Side-chain edits in an antibody Fv against a VOC domain-containing protein

The starting design is an antibody Fv modelled against a VOC domain-containing protein, lying across helices, strands and loops on the target's surface. The structures and binding effects described here are model predictions, and experiments might show something different.

Target sequence: MSPDQPQHPHQPQHQPPHPHQPQHPSTPPGGAVRLDHTVVHATDRQVSAEFLAEVLGLAVGAPFGPFLPVDLGNGVTLDFHRQRDEPIQSQHYAFLVPEDAFDVVIGRLESLRVTYYANPDHTGPGRVNHLFGGRGAYFADPDGHNMEIITRTYARP

Starting design: VH: EVQLVQSGAEVKKPGESLKISCKGSGYDSTDSNIGWVRQMPGKGLEWMGIINPQFSLKRYSPSFQGQVTISADKSITTAYLQWSSLKASDTAMYYCARKDIKEPGYFDHWGQGTLVTVSS VL: DIVMTQTPLSSPVTLGQPASISCRSSQSVDDGDGDNLLYWLQQRPGQPPRLLIYEATNRLSGVPDRFSGSGAGTDFTLKISRVEAEDVGVYYCMQDYQYPITFGGGTKVEIK

Backbone model:
Amino acid sequence: MSPDQPQHPHQPQHQPPHPHQPQHPSTPPGGAVRLDHTVVHATDRQVSAEFLAEVLGLAVGAPFGPFLPVDLGNGVTLDFHRQRDEPIQSQHYAFLVPEDAFDVVIGRLESLRVTYYANPDHTGPGRVNHLFGGRGAYFADPDGHNMEIITRTYARP
Amino acid sequence: EVQLVQSGAEVKKPGESLKISCKGSGYDSTDSNIGWVRQMPGKGLEWMGIINPQFSLKRYSPSFQGQVTISADKSITTAYLQWSSLKASDTAMYYCARKDIKEPGYFDHWGQGTLVTVSS
Amino acid sequence: DIVMTQTPLSSPVTLGQPASISCRSSQSVDDGDGDNLLYWLQQRPGQPPRLLIYEATNRLSGVPDRFSGSGAGTDFTLKISRVEAEDVGVYYCMQDYQYPITFGGGTKVEIK
């Protein structure tokens, strides 16, 4: 099992205008490894893709083989995949959103009548948390995946 | 048993508003989407849009975006199709259909249709 | 939008003889897992549409075995092995691979 690694604490999307220093030895050859895409299983891929896209203010793309994609805008794609014959095992997905978008997302959850929670075990209904100097909230998608929005990454020293 | 019962035929004049209904029974509304299909006289079938009543999520065909409003009241398992200002070209038969989102995900039940006639 | 093209537009058939209806989609409706999201509907005169075949080849429960669907990708066929009087009506193919859902133009089956 390779759990979600916490995002590494340091690098914003932009490097400052510049250090020209070499990257640390811990960087893999050819640059940093980045998540390119991941699968979200759904009983109905259209319903689940539309739900998350509505909540996060994103768009559902055209099908790509068995996948219905939602691009996160940072180069990562969620590929919604129809799972028919087995129960969907709940997975956890966390999304970093700007501070000024957080309340908009909360408002959309309220408009959809989706309860959000302060805690990952879905205690603290209708409340947000303030971990790591930001804000966070959890909610279930149509198939019980545990979705999370945060305004600050859980940075590592 | 799944049933979709639509509201009765309507005779209207151009410019009037209209809201027709599709009342479902025999299924859990959280497991179904309701689609609307137009059939103009002597013509084929056209998908207008679909609604997920649990979350009120809707998707319109581009041809119907902004032309009609699809809505639902999950407490009475009823979907609606609504015009704010009818045109003569809206004369058609309108069907609702259920899409089971759990399995197998297709339009397995259809309403009996609502004939809308718009003439001056 | 995925364009669904049906042929023929009209299929007059002698009672008890076969009928064959073609549907072509402008792009593949194969979902990459081997399921073709292609559906066949029957509309008898004065009645709402009725689902006959789901996912290209599977008869819905209660549909007579004289109806069969075949094809994959972009090319699909509905066959009625022995047309009966109650088979008169218009047949539509439909794709649910991507929104908007689209239908073929229909094929009228009638007894000559």

Residues are numbered sequentially along each chain, without an antibody numbering scheme. In CDR-H2, heavy-chain Phe55 and Leu57 cover a largely hydrophobic patch formed by target Phe51, Leu112, Val114 and Pro142, while heavy-chain Arg59 pairs with target Glu50. CDR-H3 reaches target Asp44 and Arg82. Light-chain Asp35 and Glu55 form salt bridges in a basic region made by target Arg82 and Arg84, and CDR-L3 meets target Arg45, Gln46 and Pro63.

1. Light-chain Tyr97Glu replaces a CDR-L3 residue that rests on target Pro63 and makes a backbone hydrogen bond to target Arg45. The edit is predicted to destabilize the complex greatly relative to the starting design. No reliable pose emerges, so the new contacts are unknown. A flexible, charged side chain is probably a poor substitute for a ring lying against proline.

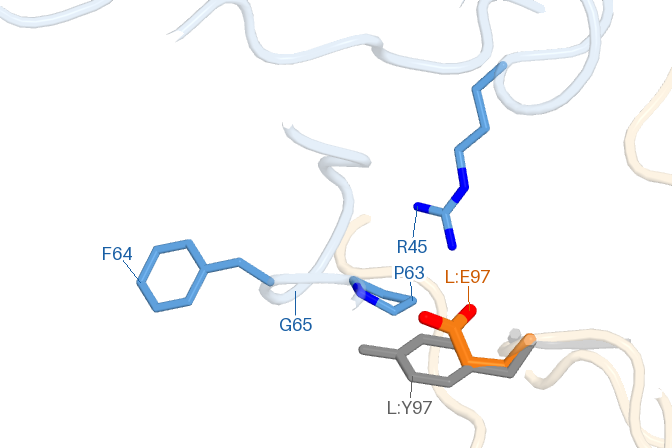
Light-chain Tyr97Glu laid onto the earlier pose, with the old side chain gray, the new one orange, and target Arg45, Pro63, Phe64 and Gly65 blue. Only one of the repeated predictions is pictured each time, with dashes for its possible hydrogen bonds; some don't hold up in repeat predictions, and the text doesn't count them.

2. Light-chain Tyr97Asp puts a shorter acid in place of the same tyrosine beside target Pro63 and Arg45. The modelled interface deteriorates, and the tyrosine stays. Again the binder cannot be placed with confidence. Both acids suggest that the nearby arginine does not compensate for lost aromatic packing.

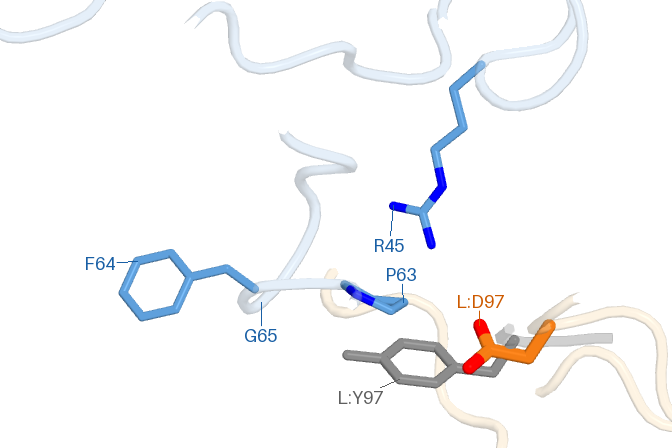
Light-chain Tyr97Asp beside target Arg45, Pro63, Phe64 and Gly65.

3. Heavy-chain Phe55Tyr adds a hydroxyl to the CDR-H2 ring that contacts target Phe51, Val114 and Pro142. This is predicted to stabilize the complex, giving the best design so far. Tyrosine keeps those contacts and also reaches target Leu112, while heavy-chain Leu57 gains contact with target Glu50. The slightly longer side chain may fill the patch more completely.

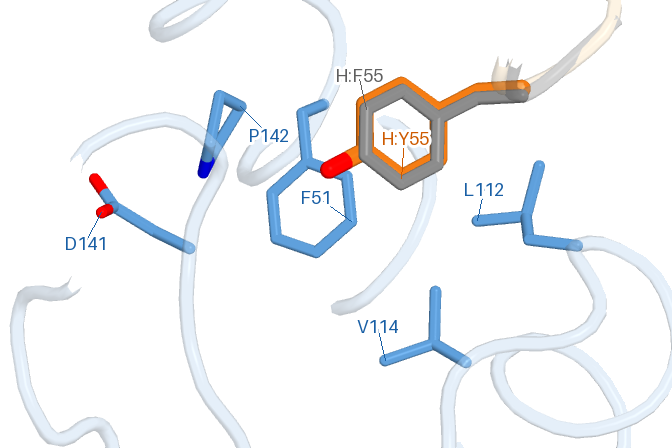
Heavy-chain Phe55Tyr with target Phe51, Leu112, Val114, Asp141 and Pro142.

4. Light-chain Gly32Ala adds a methyl group in CDR-L1, where glycine only grazes target Gly65 and Pro66. Compared with the best design so far, the modelled interface deteriorates sharply, and the edit is dropped. Alanine sits against target Gly65, but heavy-chain Ile101 loses contact with target Val47. The methyl may shift the binder, or the loop may need a backbone shape that glycine adopts more easily.

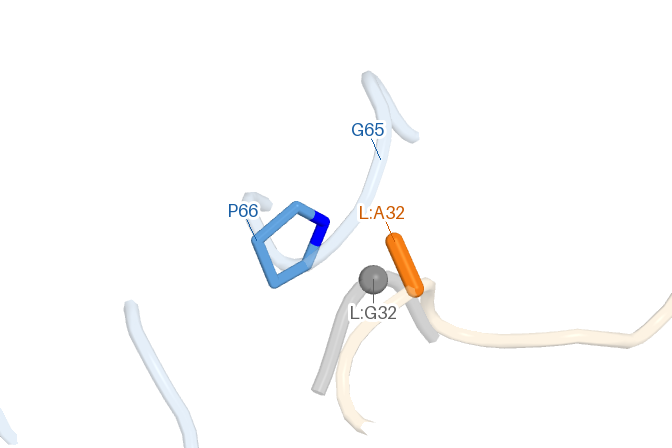
Light-chain Gly32Ala next to target Gly65 and Pro66.

5. Light-chain Tyr97Trp enlarges a ring that now lies on target Pro63 and hydrogen bonds to the backbone of target Gly65. Predicted stability is about the same, so tyrosine remains. Tryptophan contacts target Arg45 and Pro66 and makes a backbone hydrogen bond to that arginine. Elsewhere, light-chain Leu37 meets target Arg82, and light-chain Asp33 loses its hydrogen bond to target His81. Together with the acids, this suggests that aromatic bulk matters more here than the exact ring.

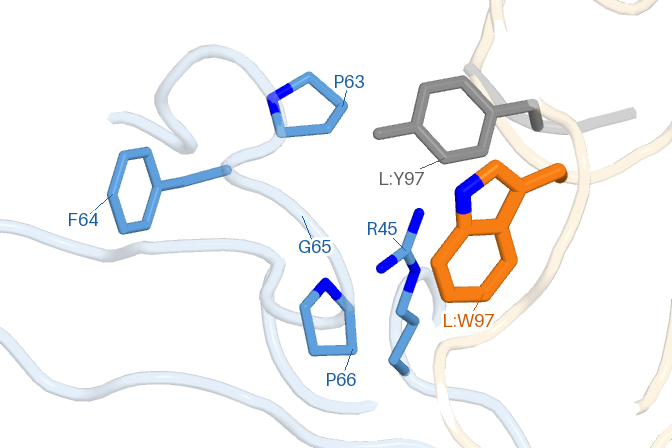
Light-chain Tyr97Trp with target Arg45 and the loop from Pro63 to Pro66.

6. Heavy-chain Asn33Lys places a positive charge in CDR-H1, where asparagine lightly brushes target Asp44 and Val47. The modelled interface is no better or worse overall, and the edit is not kept. Lysine forms a salt bridge with the aspartate and lies against the valine. The cost of desolvating and ordering a long charged side chain may cancel these gains.

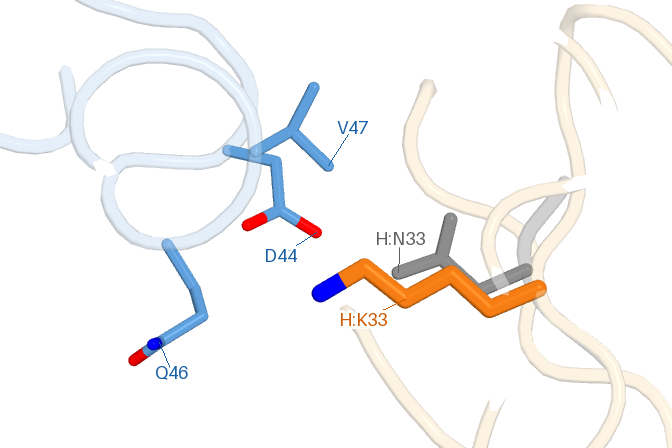
Heavy-chain Asn33Lys near target Asp44, Gln46 and Val47.

7. Light-chain Asp33Ile removes the CDR-L1 carboxylate that hydrogen bonds to target His81. The edit is predicted to leave stability essentially unchanged, and aspartate stays. Isoleucine rests on target Pro66, while heavy-chain Leu57 loses contact with target Glu50. A nonpolar contact apparently can stand in for the polar one.

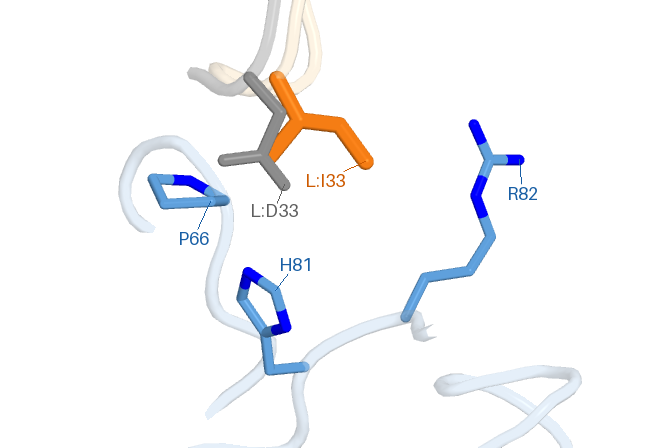
Light-chain Asp33Ile with target Pro66, His81 and Arg82.

8. Heavy-chain Tyr55Arg replaces the ring that covers target Phe51, Leu112, Val114 and Pro142. A large destabilization is predicted, and tyrosine is retained. There is no dependable pose to inspect, but burying a charged guanidinium group among these nonpolar residues is likely to be costly.

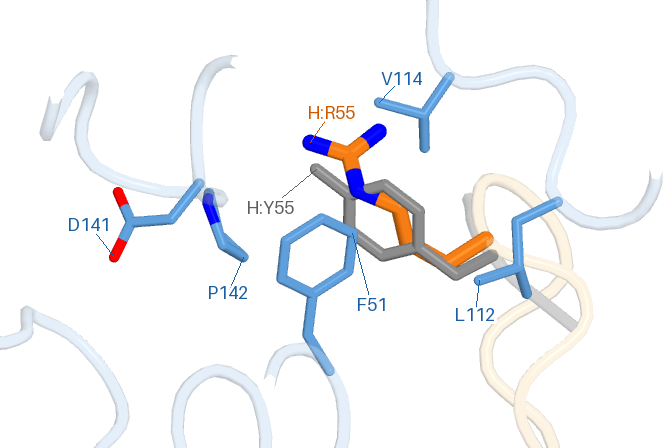
Heavy-chain Tyr55Arg with target Phe51, Leu112, Val114, Asp141 and Pro142.

9. Heavy-chain Gln54Phe changes a CDR-H2 residue that only just reaches target Leu112. The modelled interface deteriorates, so glutamine stays. Phenylalanine makes the same marginal contact, and the contacts do not explain the result.

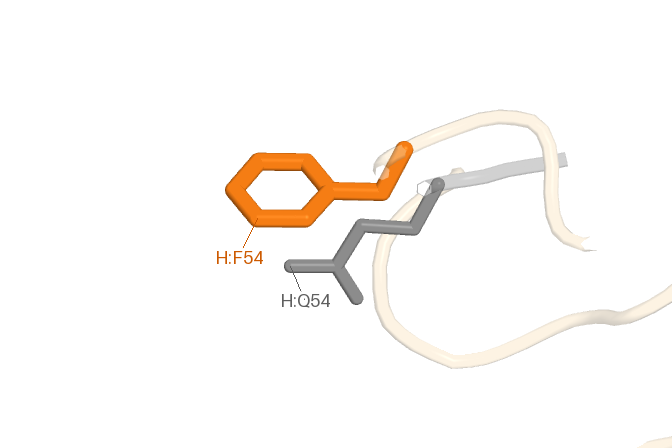
Heavy-chain Gln54Phe, with no target residue close enough to be drawn.

10. Light-chain Asp35Tyr replaces a CDR-L1 acid that now forms salt bridges with target Arg82 and Arg84. The modelled interface improves, and the edit is carried forward alongside heavy-chain Tyr55. The new tyrosine lies against target Arg84, which gains a salt bridge with light-chain Asp31. Aromatic rings pair well with the flat guanidinium group, so the benefit may come from adding packing while a neighbor supplies the countercharge.

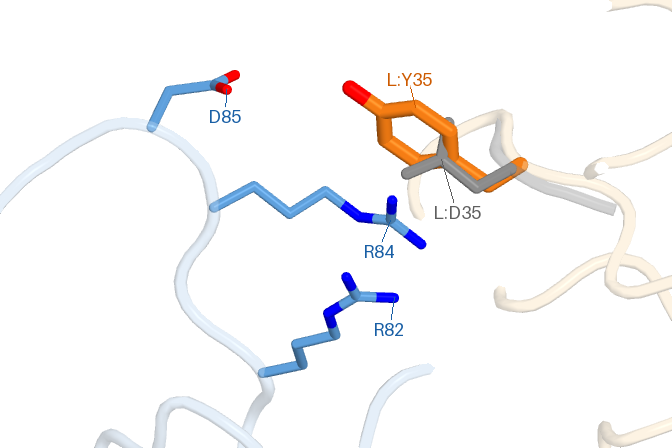
Light-chain Asp35Tyr beside target Arg82, Arg84 and Asp85.

11. Heavy-chain Leu57Glu alters the CDR-H2 residue that sits against target Phe51, Glu54 and Leu112. The edit is predicted to destabilize the complex severely and is set aside. The pose is too uncertain to assign contacts. Glutamate probably sacrifices hydrophobic packing and brings negative charge close to target Glu50 and Glu54.

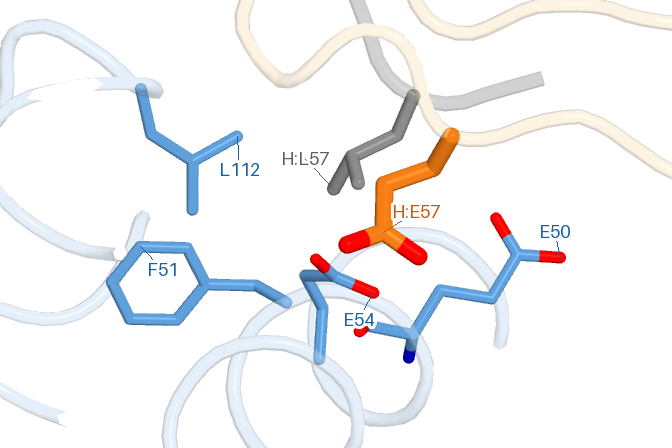
Heavy-chain Leu57Glu with target Glu50, Phe51, Glu54 and Leu112.

12. Heavy-chain Tyr55Pro replaces the tyrosine, which in the best design so far contacts target Phe51, Val114 and Pro142. The modelled interface deteriorates greatly, and tyrosine stays. No trustworthy pose results. Proline probably cannot span the patch, and its constrained backbone may distort CDR-H2.

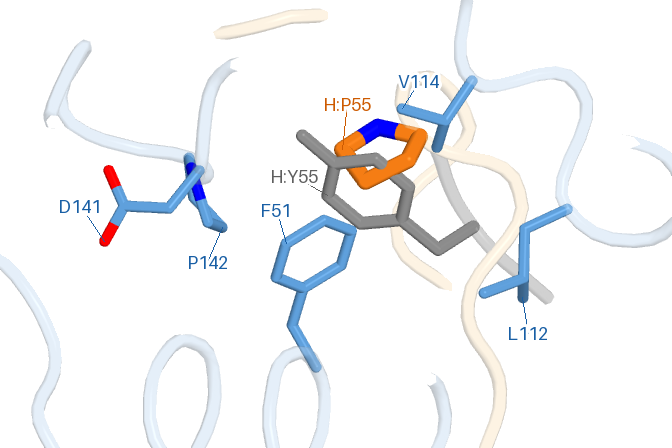
Heavy-chain Tyr55Pro with target Phe51, Leu112, Val114, Asp141 and Pro142.

13. Heavy-chain Pro104Asn changes a CDR-H3 residue whose backbone hydrogen bonds to target Arg82. The edit is predicted to stabilize the complex and joins the best design so far. Asparagine keeps that bond, heavy-chain Lys99 gains a salt bridge with target Asp44, and heavy-chain Ile101 gains a backbone hydrogen bond to target Thr43. Light-chain Tyr97 loses hydrogen bonds to target Arg45 and Gly65. Since the gains lie elsewhere in CDR-H3, releasing proline's constraint may let the loop settle more favorably.

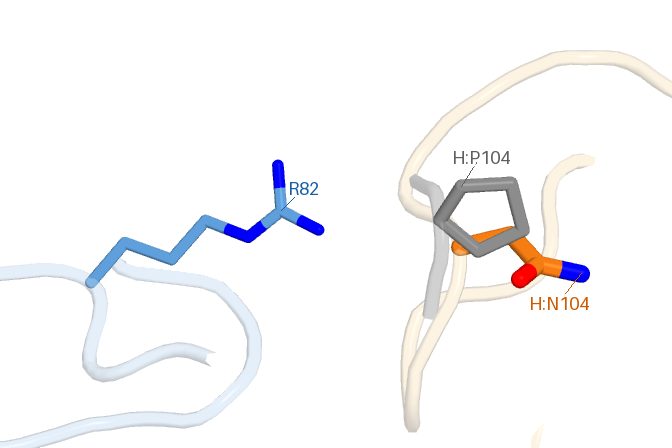
Heavy-chain Pro104Asn next to target Arg82.

14. Light-chain Asp33Glu lengthens an acid that now touches target Pro66 and hydrogen bonds to target His81. Predicted stability holds about level, and the edit is not kept. Glutamate preserves both contacts and adds packing against the histidine. Light-chain Tyr97 regains its backbone bond to target Arg45, but light-chain Asp31 loses its salt bridge with target Arg84, so the changes may offset one another.

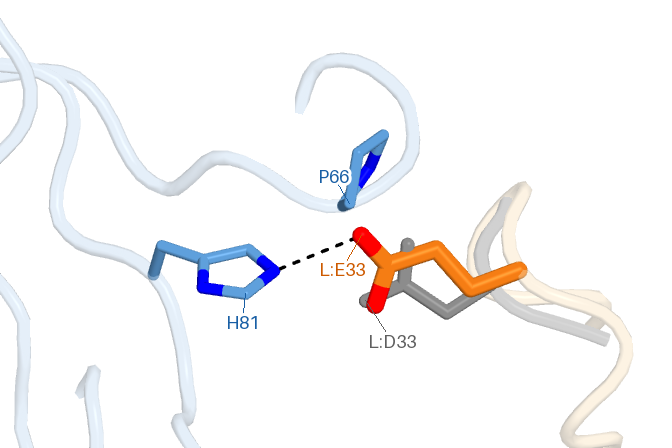
Light-chain Asp33Glu with target Pro66 and His81.

15. Heavy-chain Asn33Ala shortens the CDR-H1 residue that now skims target Val47. The modelled interface deteriorates, and asparagine remains. Alanine has no consistent target contact, although light-chain Tyr97 recovers its backbone bond to target Arg45. These contacts explain little. Because lysine is tolerated, a larger or polar side chain may help support the neighboring loops.

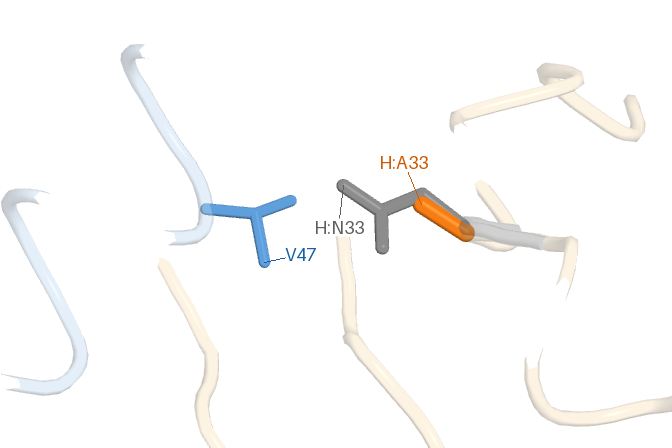
Heavy-chain Asn33Ala near target Val47.

The best design overall is design 13, which carries heavy-chain Phe55Tyr, heavy-chain Pro104Asn and light-chain Asp35Tyr. Together these edits are predicted to stabilize the complex greatly relative to the start, and the interface is modelled with confidence.

Final design: VH: EVQLVQSGAEVKKPGESLKISCKGSGYDSTDSNIGWVRQMPGKGLEWMGIINPQYSLKRYSPSFQGQVTISADKSITTAYLQWSSLKASDTAMYYCARKDIKENGYFDHWGQGTLVTVSS VL: DIVMTQTPLSSPVTLGQPASISCRSSQSVDDGDGYNLLYWLQQRPGQPPRLLIYEATNRLSGVPDRFSGSGAGTDFTLKISRVEAEDVGVYYCMQDYQYPITFGGGTKVEIK

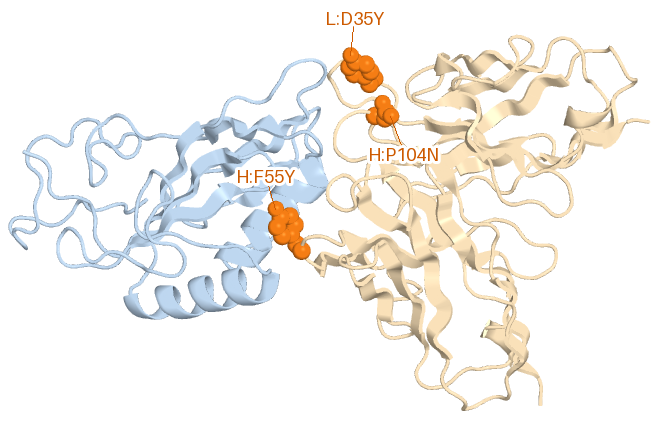
The whole final complex, with the target pale blue, the binder pale orange, and side chains that differ from the start as orange spheres.

The predictions favor a binder that covers the hydrophobic patch around target Phe51 with an aromatic residue at heavy-chain 55, preferably tyrosine, and a nonpolar one such as leucine at heavy-chain 57. Beside target Pro63 they favor another aromatic, tyrosine or tryptophan, at light-chain 97. At target Arg82 and Arg84, the preferred arrangement combines the ring of light-chain Tyr35 with the acids of light-chain Asp31 and Glu55. Asparagine is favored over proline at heavy-chain 104, with heavy-chain Lys99 and Ile101 engaging target Asp44 and Thr43.

Light-chain 33 accepts either acid or isoleucine, and an added salt bridge from heavy-chain 33 brings no clear predicted gain. The predictions argue most strongly against arginine or proline at heavy-chain 55, glutamate at heavy-chain 57 or light-chain 97, and even a methyl group added to light-chain Gly32. They also disfavor aspartate at light-chain 97, phenylalanine at heavy-chain 54 and alanine at heavy-chain 33.